# Fitting a minibinder to a Streptomyces DUF6879 protein

How can a small helical protein meet a surface that mixes aromatic rings, charged side chains and exposed backbone? Covering nonpolar groups is generally favorable, but polar groups stripped of water need new partners. That is the problem posed by this site on a DUF6879 domain-containing protein from Streptomyces.

The target sequence is: MPSNVPSSFRDLLDGCTRSAVHLEMRDVYAVDYEQGPFVDWRAGSRYDPDDRVSWWRPWLDVVVEAVGRGVAIRRARVVSEPVSEYTRYLYDNTFTNVAAGEQVRWLPRRLASDLALPGNDFWLFDGRLVQWNHFAGDGSSQGPEVTEDPAAVKLCADAFEAVWDRATPHDQYDIH

The starting binder, 63 residues with two helices joined by a loop, is: MLSKKTKEEIRKILEEAGDKLFAKYRKKLDKLPFSSASTEEYDRLVEEYKEKLKIIEDMVEAL

Structure prediction before any mutation:
């Protein structure tokens, strides 16, 4: 019987040997506004960074495993300033991603106006395979789509690196 | 006590249940974009899957 966590994303990341990069460009993502960690955070709940057990979660195990194999995981977030309440929540909790081994950078959208960016968020694995993260205008997910189309790969690779090179590392980003 | 033949039949039923459980959760997880906005849902679904899988595994081990 299978004991592994079942997802195609996990299959893609397990097959990755060098690099997994993620570009996030939305201010609004549809989330559960009635229950869950974002609701708790809005009510004033905050993680204690020194109490690792209290905030460690399955996603971070995925990150540790990939980074332990030598995969560089980089996350770039293009945000409008002043940031949304949800983006502040993400910012407050980004220390968990960094603790697991993600590299995270932030770029104000105003500083990206002259970049050629794709129309959707994406993951790019080993500079070879793109997972599009389709989102509707209201932030609702329209489902992921995988492609190895060379034109899509090149667009995503160039866009990610252009954002990354301008973006500020998480520990230096003064959110406002 | 259950016969060897009966234990073998129960094991097959439990393996089929495990396969169905895997397929159900794979379908749910494959809809996630794995963005910052969805990793909490990933975490919740993974814990739920593991809890249910543990039940099946315990039953198999008891045979």
């Amino acid at each position: 019987m299978p004991s592994n966590v079942p997802s195609s994303f996990r299959d893609l990341l397990d097959g990755c040997t060098r690099s997994a990069v993620h570009l996030e460009m939305r201010d609004v993502y549809a989330v559960d506004y009635e229950q869950g960690p974002f609701v708790d955070w809005r009510a004033g709940s905050r993680y204690d960074p020194d109490d690792r057990v209290s905030w460690w979660r399955p996603w971070l195990d995925v990150v540790v495993e990939a980074v332990g194999r030598g995969v560089a995981i980089r996350r770039a977030r293009v945000v409008s300033e002043p940031v949304s309440e949800y983006t502040r929540y993400l910012y407050d909790n980004t220390f968990t991603n960094v603790a697991a081994g993600e590299q995270v950078r932030w770029l104000p959208r105003r500083l990206a106006s002259d970049l050629a960016l794709p129309g959707n968020d994406f993951w790019l694995f080993d500079g070879r395979l793109v997972q599009w993260n389709h989102f509707a205008g209201d932030g609702s997910s329209q489902g992921p789509e995988v492609t190895e189309d060379p034109a899509a790969v090149k667009l995503c690779a160039d866009a990610f690196e252009a954002v990354w090179d301008r973006a500020t590392p998480h520990d230096q980003y003064d959110i406002h | 006590m259950l016969s060897k033949k009966t234990k073998e039949e129960i094991r097959k039923i439990l393996e089929e249940a495990g396969d169905k459980l895997f397929a159900k959760y794979r379908k749910k997880l494959d809809k996630l974009p794995f963005s910052s906005a969805s990793t909490e849902e990933y975490d919740r679904l993974v814990e739920e899957y593991k809890e249910k899988l543990k039940i099946i595994e315990d039953m198999v081990e008891a045979l």

Nothing here is measured experimentally; structures and binding effects alike are computational predictions. Each variant is made from the running best and compared with it.

## 1. F22L+A37R

What happens when the first helix loses a ring and the second gains an arginine?

By the model, the variant is far less likely to bind, and the starting design stays. Binder Phe22 originally rests on target Pro2 and Pro6, and binder Ala37 on target Tyr29 and Tyr86. The variant has no reliable placement. A long, charged arginine may not fit where a methyl group sat, though neither mutation is tested alone.

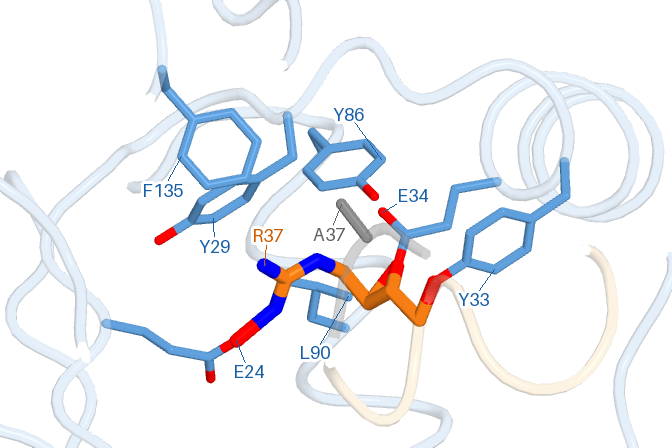
A37R is shown near target Tyr29, Tyr33 and Tyr86, with the old side chain gray, the new one orange and target residues blue. Only one of the repeated predictions is pictured each time, with dashes for its possible hydrogen bonds; only those that persist from model to model count as bonds in the text.

## 2. P33N+D43S

How does the binder fare with asparagine in its loop and serine in its second helix?

It is more likely to bind, by the model, and becomes the running best. Binder Asn33 keeps proline's backbone hydrogen bonds to target Gln131 and Asn133, exchanges packing on Phe135 for Pro144, and adds a hydrogen bond to Ser141. Binder Ser43 gives up the salt bridge to target Arg57 but still bonds to the backbone of Trp59. The added loop bond may help, but the credit cannot be divided.

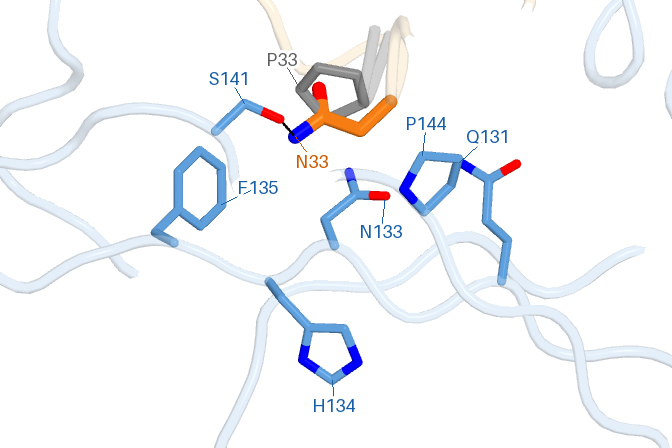
P33N is shown with target Gln131, Asn133, Phe135, Ser141 and Pro144.

## 3. F22I+E40L

What do branched hydrocarbons do in place of a ring and an acid?

Predicted binding is about the same, so neither mutation is kept. Binder Ile22 holds target Pro2 but loses Val5 and Pro6. Binder Leu40 lacks glutamate's hydrogen bond to target Tyr89 and packs against Tyr89 and Arg57. The lost contacts seem dispensable, unless gains offset them.

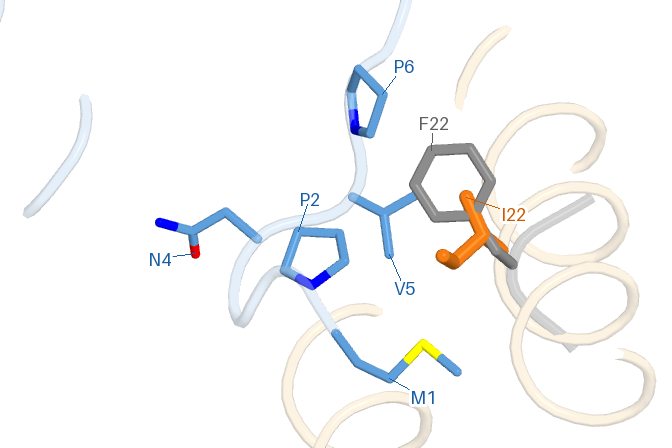
F22I appears beside target Pro2, Val5 and Pro6.

## 4. D30L+L32E

What if an acid and a leucine effectively trade places where the first helix meets the loop?

The model rates this variant far less likely to bind, and it is dropped. Binder Asp30 hydrogen-bonds to the side chain and backbone of target Ser8, while binder Leu32 only grazes target Pro144. No dependable complex emerges after mutation. Leucine's side chain cannot make those bonds, which is one plausible cause.

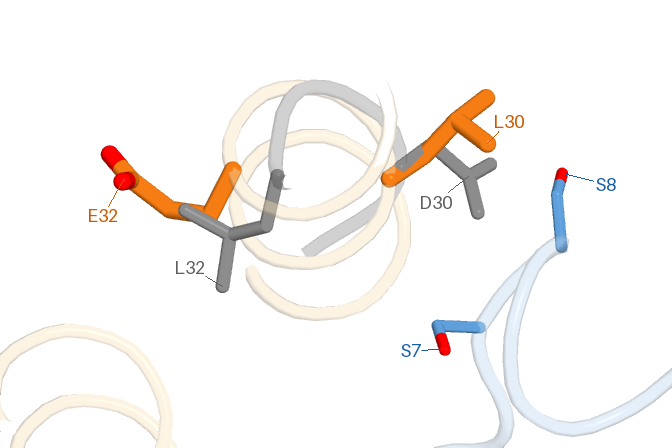
D30L+L32E is laid onto the earlier design's pose near target Ser7 and Ser8.

## 5. N33D+S36A+S43Y+I56A

What follows from charging the loop while resizing three side chains on the second helix?

Binding becomes far less likely in the model, and the running best stands. Before mutation, binder Asn33 bonds to target Ser141, binder Ser36 to target Glu24, Arg75 and Arg77, and binder Ser43 to target Trp59. Binder Ile56 has no steady partner. The variant cannot be placed with confidence, so added charge, added bulk and lost packing all remain suspects.

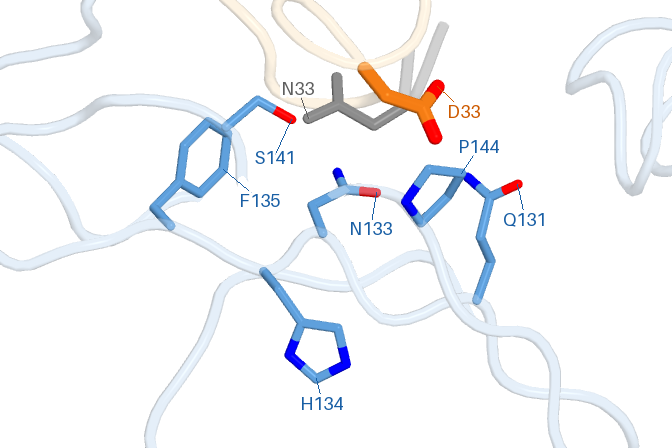
N33D is shown among target Gln131, Asn133 and Ser141.

## 6. F34Y+A37Y+E47Q+I56G

How do two tyrosines, a glutamine and a glycine change the prospects?

They leave the binder far less likely to bind, by the model, and are discarded. Binder Phe34 normally lies against target Phe9 and Trp59, binder Ala37 brushes target Tyr29 and Tyr86, and binder Glu47 meets target Pro58. Without a trustworthy new pose, causes are guesses: the tyrosines could crowd the interface, and glycine could loosen the helix.

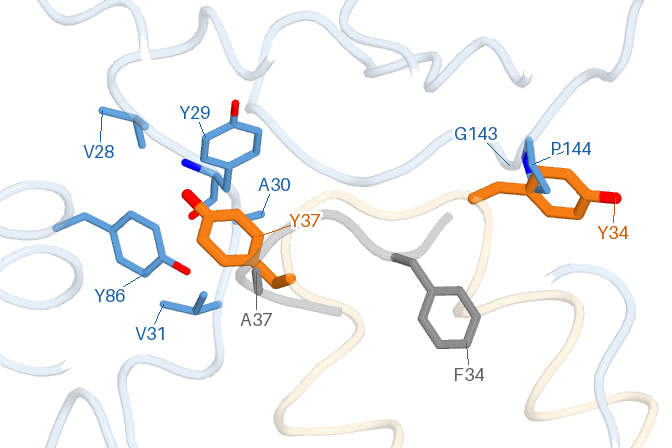
F34Y+A37Y is overlaid on the earlier design's pose, with target Tyr29, Tyr86 and Pro144.

## 7. Y25L+I56N

What comes of putting leucine in the first helix and asparagine late in the second?

This variant is far less likely to bind, by the model, and is set aside. Binder Tyr25 only skims target Val5, binder Ile56 makes no lasting target contact, and the variant finds no convincing pose. The contacts do not explain the loss; these side chains may instead support the binder's own fold.

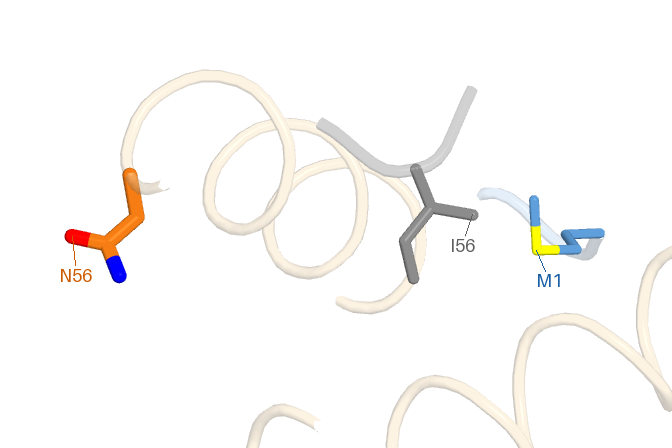
I56N is placed on the earlier design's pose beside target Met1.

## 8. S36Y+I56L

What results from a ring at the start of the second helix and an isomer swap near its end?

The model finds binding about as likely as before, and the running best is unchanged. Binder Tyr36 loses serine's hydrogen bonds to target Glu24, Arg75 and Arg77, but keeps Leu90 and adds packing against Tyr89. Binder Leu56 reaches target Met1. Nonpolar contact may compensate for the lost polar network.

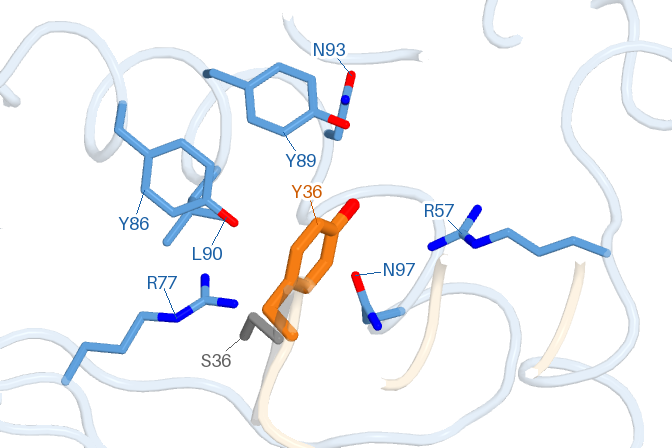
S36Y is shown with target Arg77, Tyr89 and Leu90.

## 9. R26F+E40L+E47R+L53K

How does redistributing charge across both helices turn out?

The result is far less likely to bind, by the model, and is not kept. Binder Arg26 forms a salt bridge with target Asp11 and bonds to the backbone of Pro6; a phenyl ring can do neither. Binder Glu40, Glu47 and Leu53 meet target Tyr89, Pro58 and Met1, respectively. No reliable complex is predicted. E40L appears in variant 3 without net harm, which casts more suspicion on the other mutations.

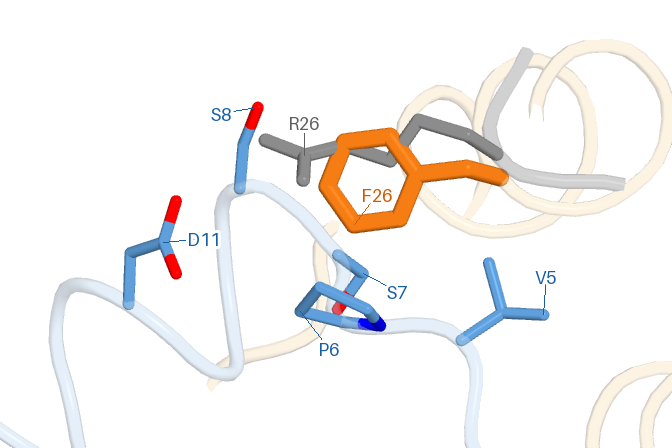
R26F is laid onto the earlier design's pose near target Pro6, Ser7 and Asp11.

## 10. D19Y+F34M

What if the first helix gains a ring while the loop loses one?

By the model, binding is far less likely, so the running best remains. Binder Asp19 has no consistent target contact, whereas binder Phe34 sits against target Phe9 and Trp59, its backbone bonded to Trp123. The variant's placement is uncertain. Flexible methionine may be a poor substitute for a flat ring among these aromatics, though F34M is not isolated.

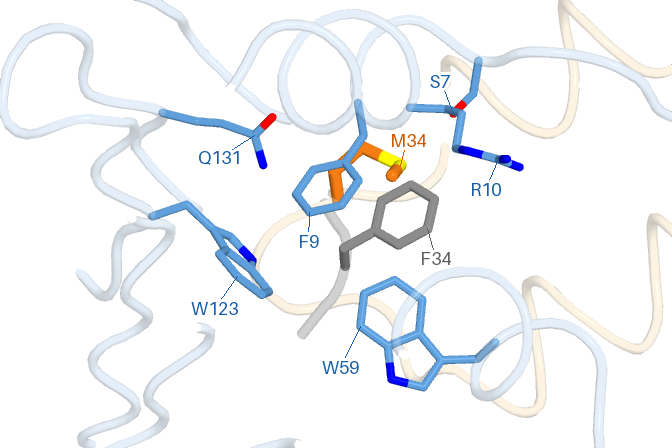
F34M is overlaid on the earlier design's pose among target Phe9, Trp59 and Trp123.

## 11. K31H+E47F

What is the effect of replacing a charged residue on each helix with a ring?

The variant is less likely to bind, by the model, and is dropped. Binder His31, like the lysine, lightly touches target Ser141, Gly143 and Pro144. Binder Phe47 rests on target Pro58, as glutamate does. These unchanged contacts do not explain the decline.

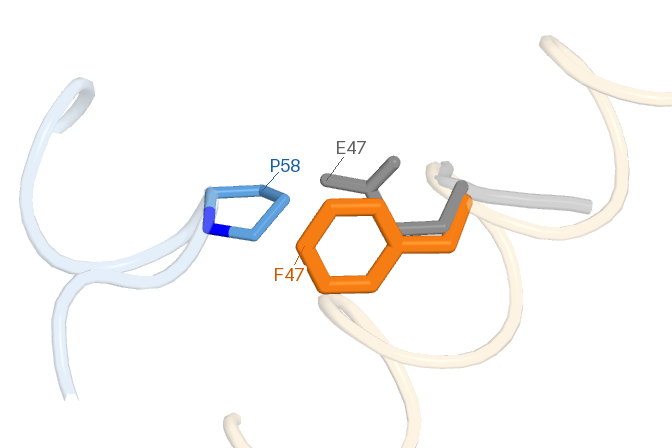
E47F is shown against target Pro58.

## 12. D19Y+F22Q+A37G+E40F

How does the binder respond when two acids become aromatic, a phenylalanine becomes glutamine and an alanine becomes glycine?

The model judges it more likely to bind, and all four mutations carry forward. Binder Phe40 trades glutamate's hydrogen bond to target Tyr89 for packing on target Pro37 and Arg57, both chemically suitable partners for a ring. Binder Gln22 retains target Pro6 but loses Pro2 and Val5. Binder Gly37 grazes target Glu34 and Tyr86, and binder Tyr19 has no steady contact. The new packing may contribute, but no mutation is isolated.

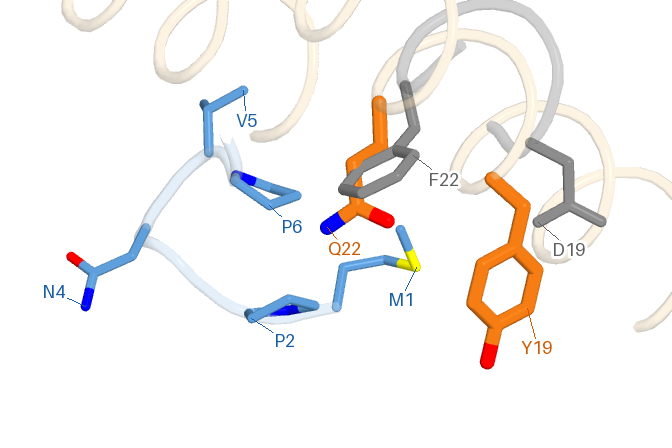
F22Q+D19Y appears with target Met1, Pro2, Asn4, Val5 and Pro6.

## 13. T39M+E47F

What do two larger, nonpolar side chains on the second helix bring?

They make binding far less likely, by the model, and neither is retained. Binder Met39 keeps threonine's contact with target Trp59 and also reaches Arg75, while binder Phe47 stays on target Pro58. Methionine may crowd the charged arginine, but E47F also features in the decline of variant 11 and could share the blame.

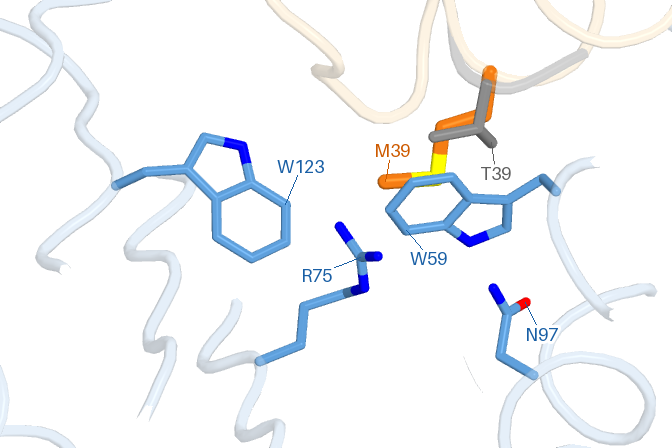
T39M is shown near target Trp59 and Arg75.

## 14. N33L+E41K

What happens with leucine in the loop and a charge reversal on the second helix?

The model finds this variant far less likely to bind, leaving the running best in place. Binder Asn33 bonds to target Ser141 and, through its backbone, to Gln131 and Asn133. Binder Glu41 hardly meets target Tyr33. No credible pose remains. Leucine may unsettle the loop's polar contacts, although the lysine could also matter.

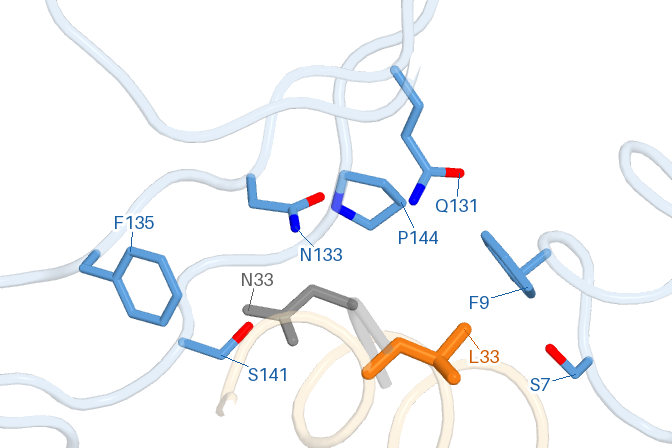
N33L is shown with target Gln131, Asn133 and Ser141.

## 15. R44W+E47Y

How do two aromatics fare about a helical turn apart?

The pair is less likely to bind, by the model, and is not adopted. Binder position 44 has no steady target contact before or after. Binder Tyr47 keeps target Pro58, and binder Leu53 gains target Pro2. The contacts offer no clear cause; a possible salt bridge within the binder, between Arg44 and Glu47, would be lost.

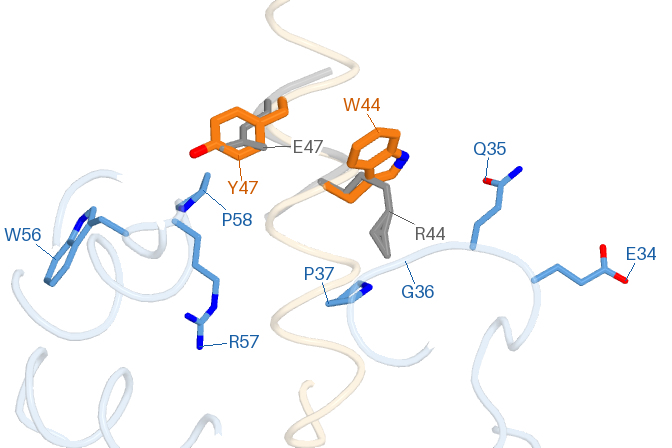
E47Y+R44W appears near target Pro37, Trp56, Arg57 and Pro58.

## 16. L29I+E57K

What do an isomer swap in the first helix and a charge reversal in the second produce?

This variant is more likely to bind, by the model, and becomes the running best. Binder Ile29 keeps leucine's contacts with target Val5 and Ser7. Binder Lys57 packs against target Met1, which glutamate only brushes, and binder Leu53 gains target Pro2. A closer fit along the target's N-terminus may explain the gain, with neither mutation tested separately.

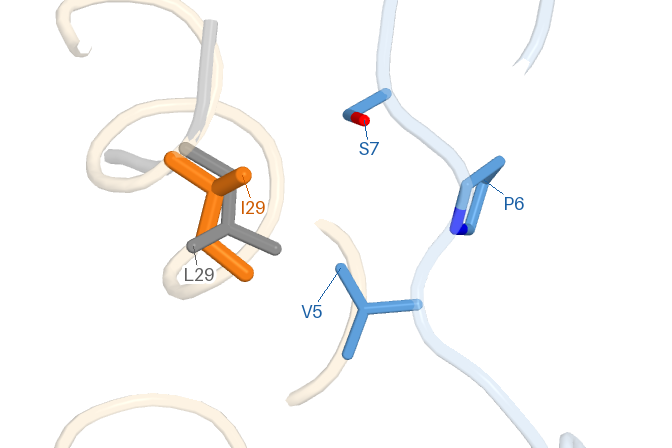
L29I is shown beside target Val5, Pro6 and Ser7.

## What this target wants

The overall best is variant 16, carrying D19Y+F22Q+L29I+P33N+A37G+E40F+D43S+E57K. By the model, it is far more likely to bind than the starting design, and its interface is confidently predicted.

Its sequence is: MLSKKTKEEIRKILEEAGYKLQAKYRKKIDKLNFSSGSTFEYSRLVEEYKEKLKIIKDMVEAL

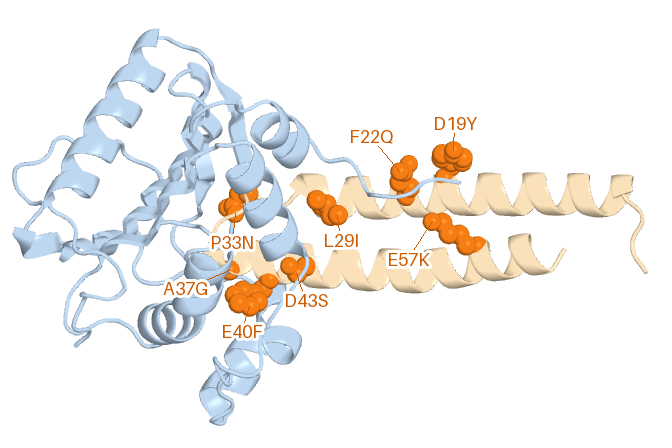
The final complex shows the target in pale blue and the binder in pale orange, with side chains that differ from the start as orange spheres.

In the loop, the predictions favor binder Phe34 against target Phe9 and Trp59, beside a neutral, polar Asn33 bonded to target Gln131, Asn133 and Ser141.

Along the second helix, they favor small residues at binder positions 37, 39 and 43, with binder Phe40 on target Arg57 and binder Tyr42 on target Pro58, Trp59 and Val62. Binder Ser36 bonds to target Glu24, Arg75 and Arg77, though tyrosine is tolerated there alongside I56L.

The target's N-terminal stretch is met by mixed chemistry. In the final model, binder Tyr19, Tyr25, Arg26, Ile29, Leu53, Ile56 and Lys57 supply packing, while binder Gln22, Asp30 and Tyr49 hydrogen-bond to its backbone.

The predictions disfavor binders with bulk at position 37, rings at 47, small or polar residues at 56, aspartate or leucine at 33, or the replacements tried for Arg26, Asp30 and Phe34. Each warning rests on combined mutations, so its assignment to a single position remains an inference.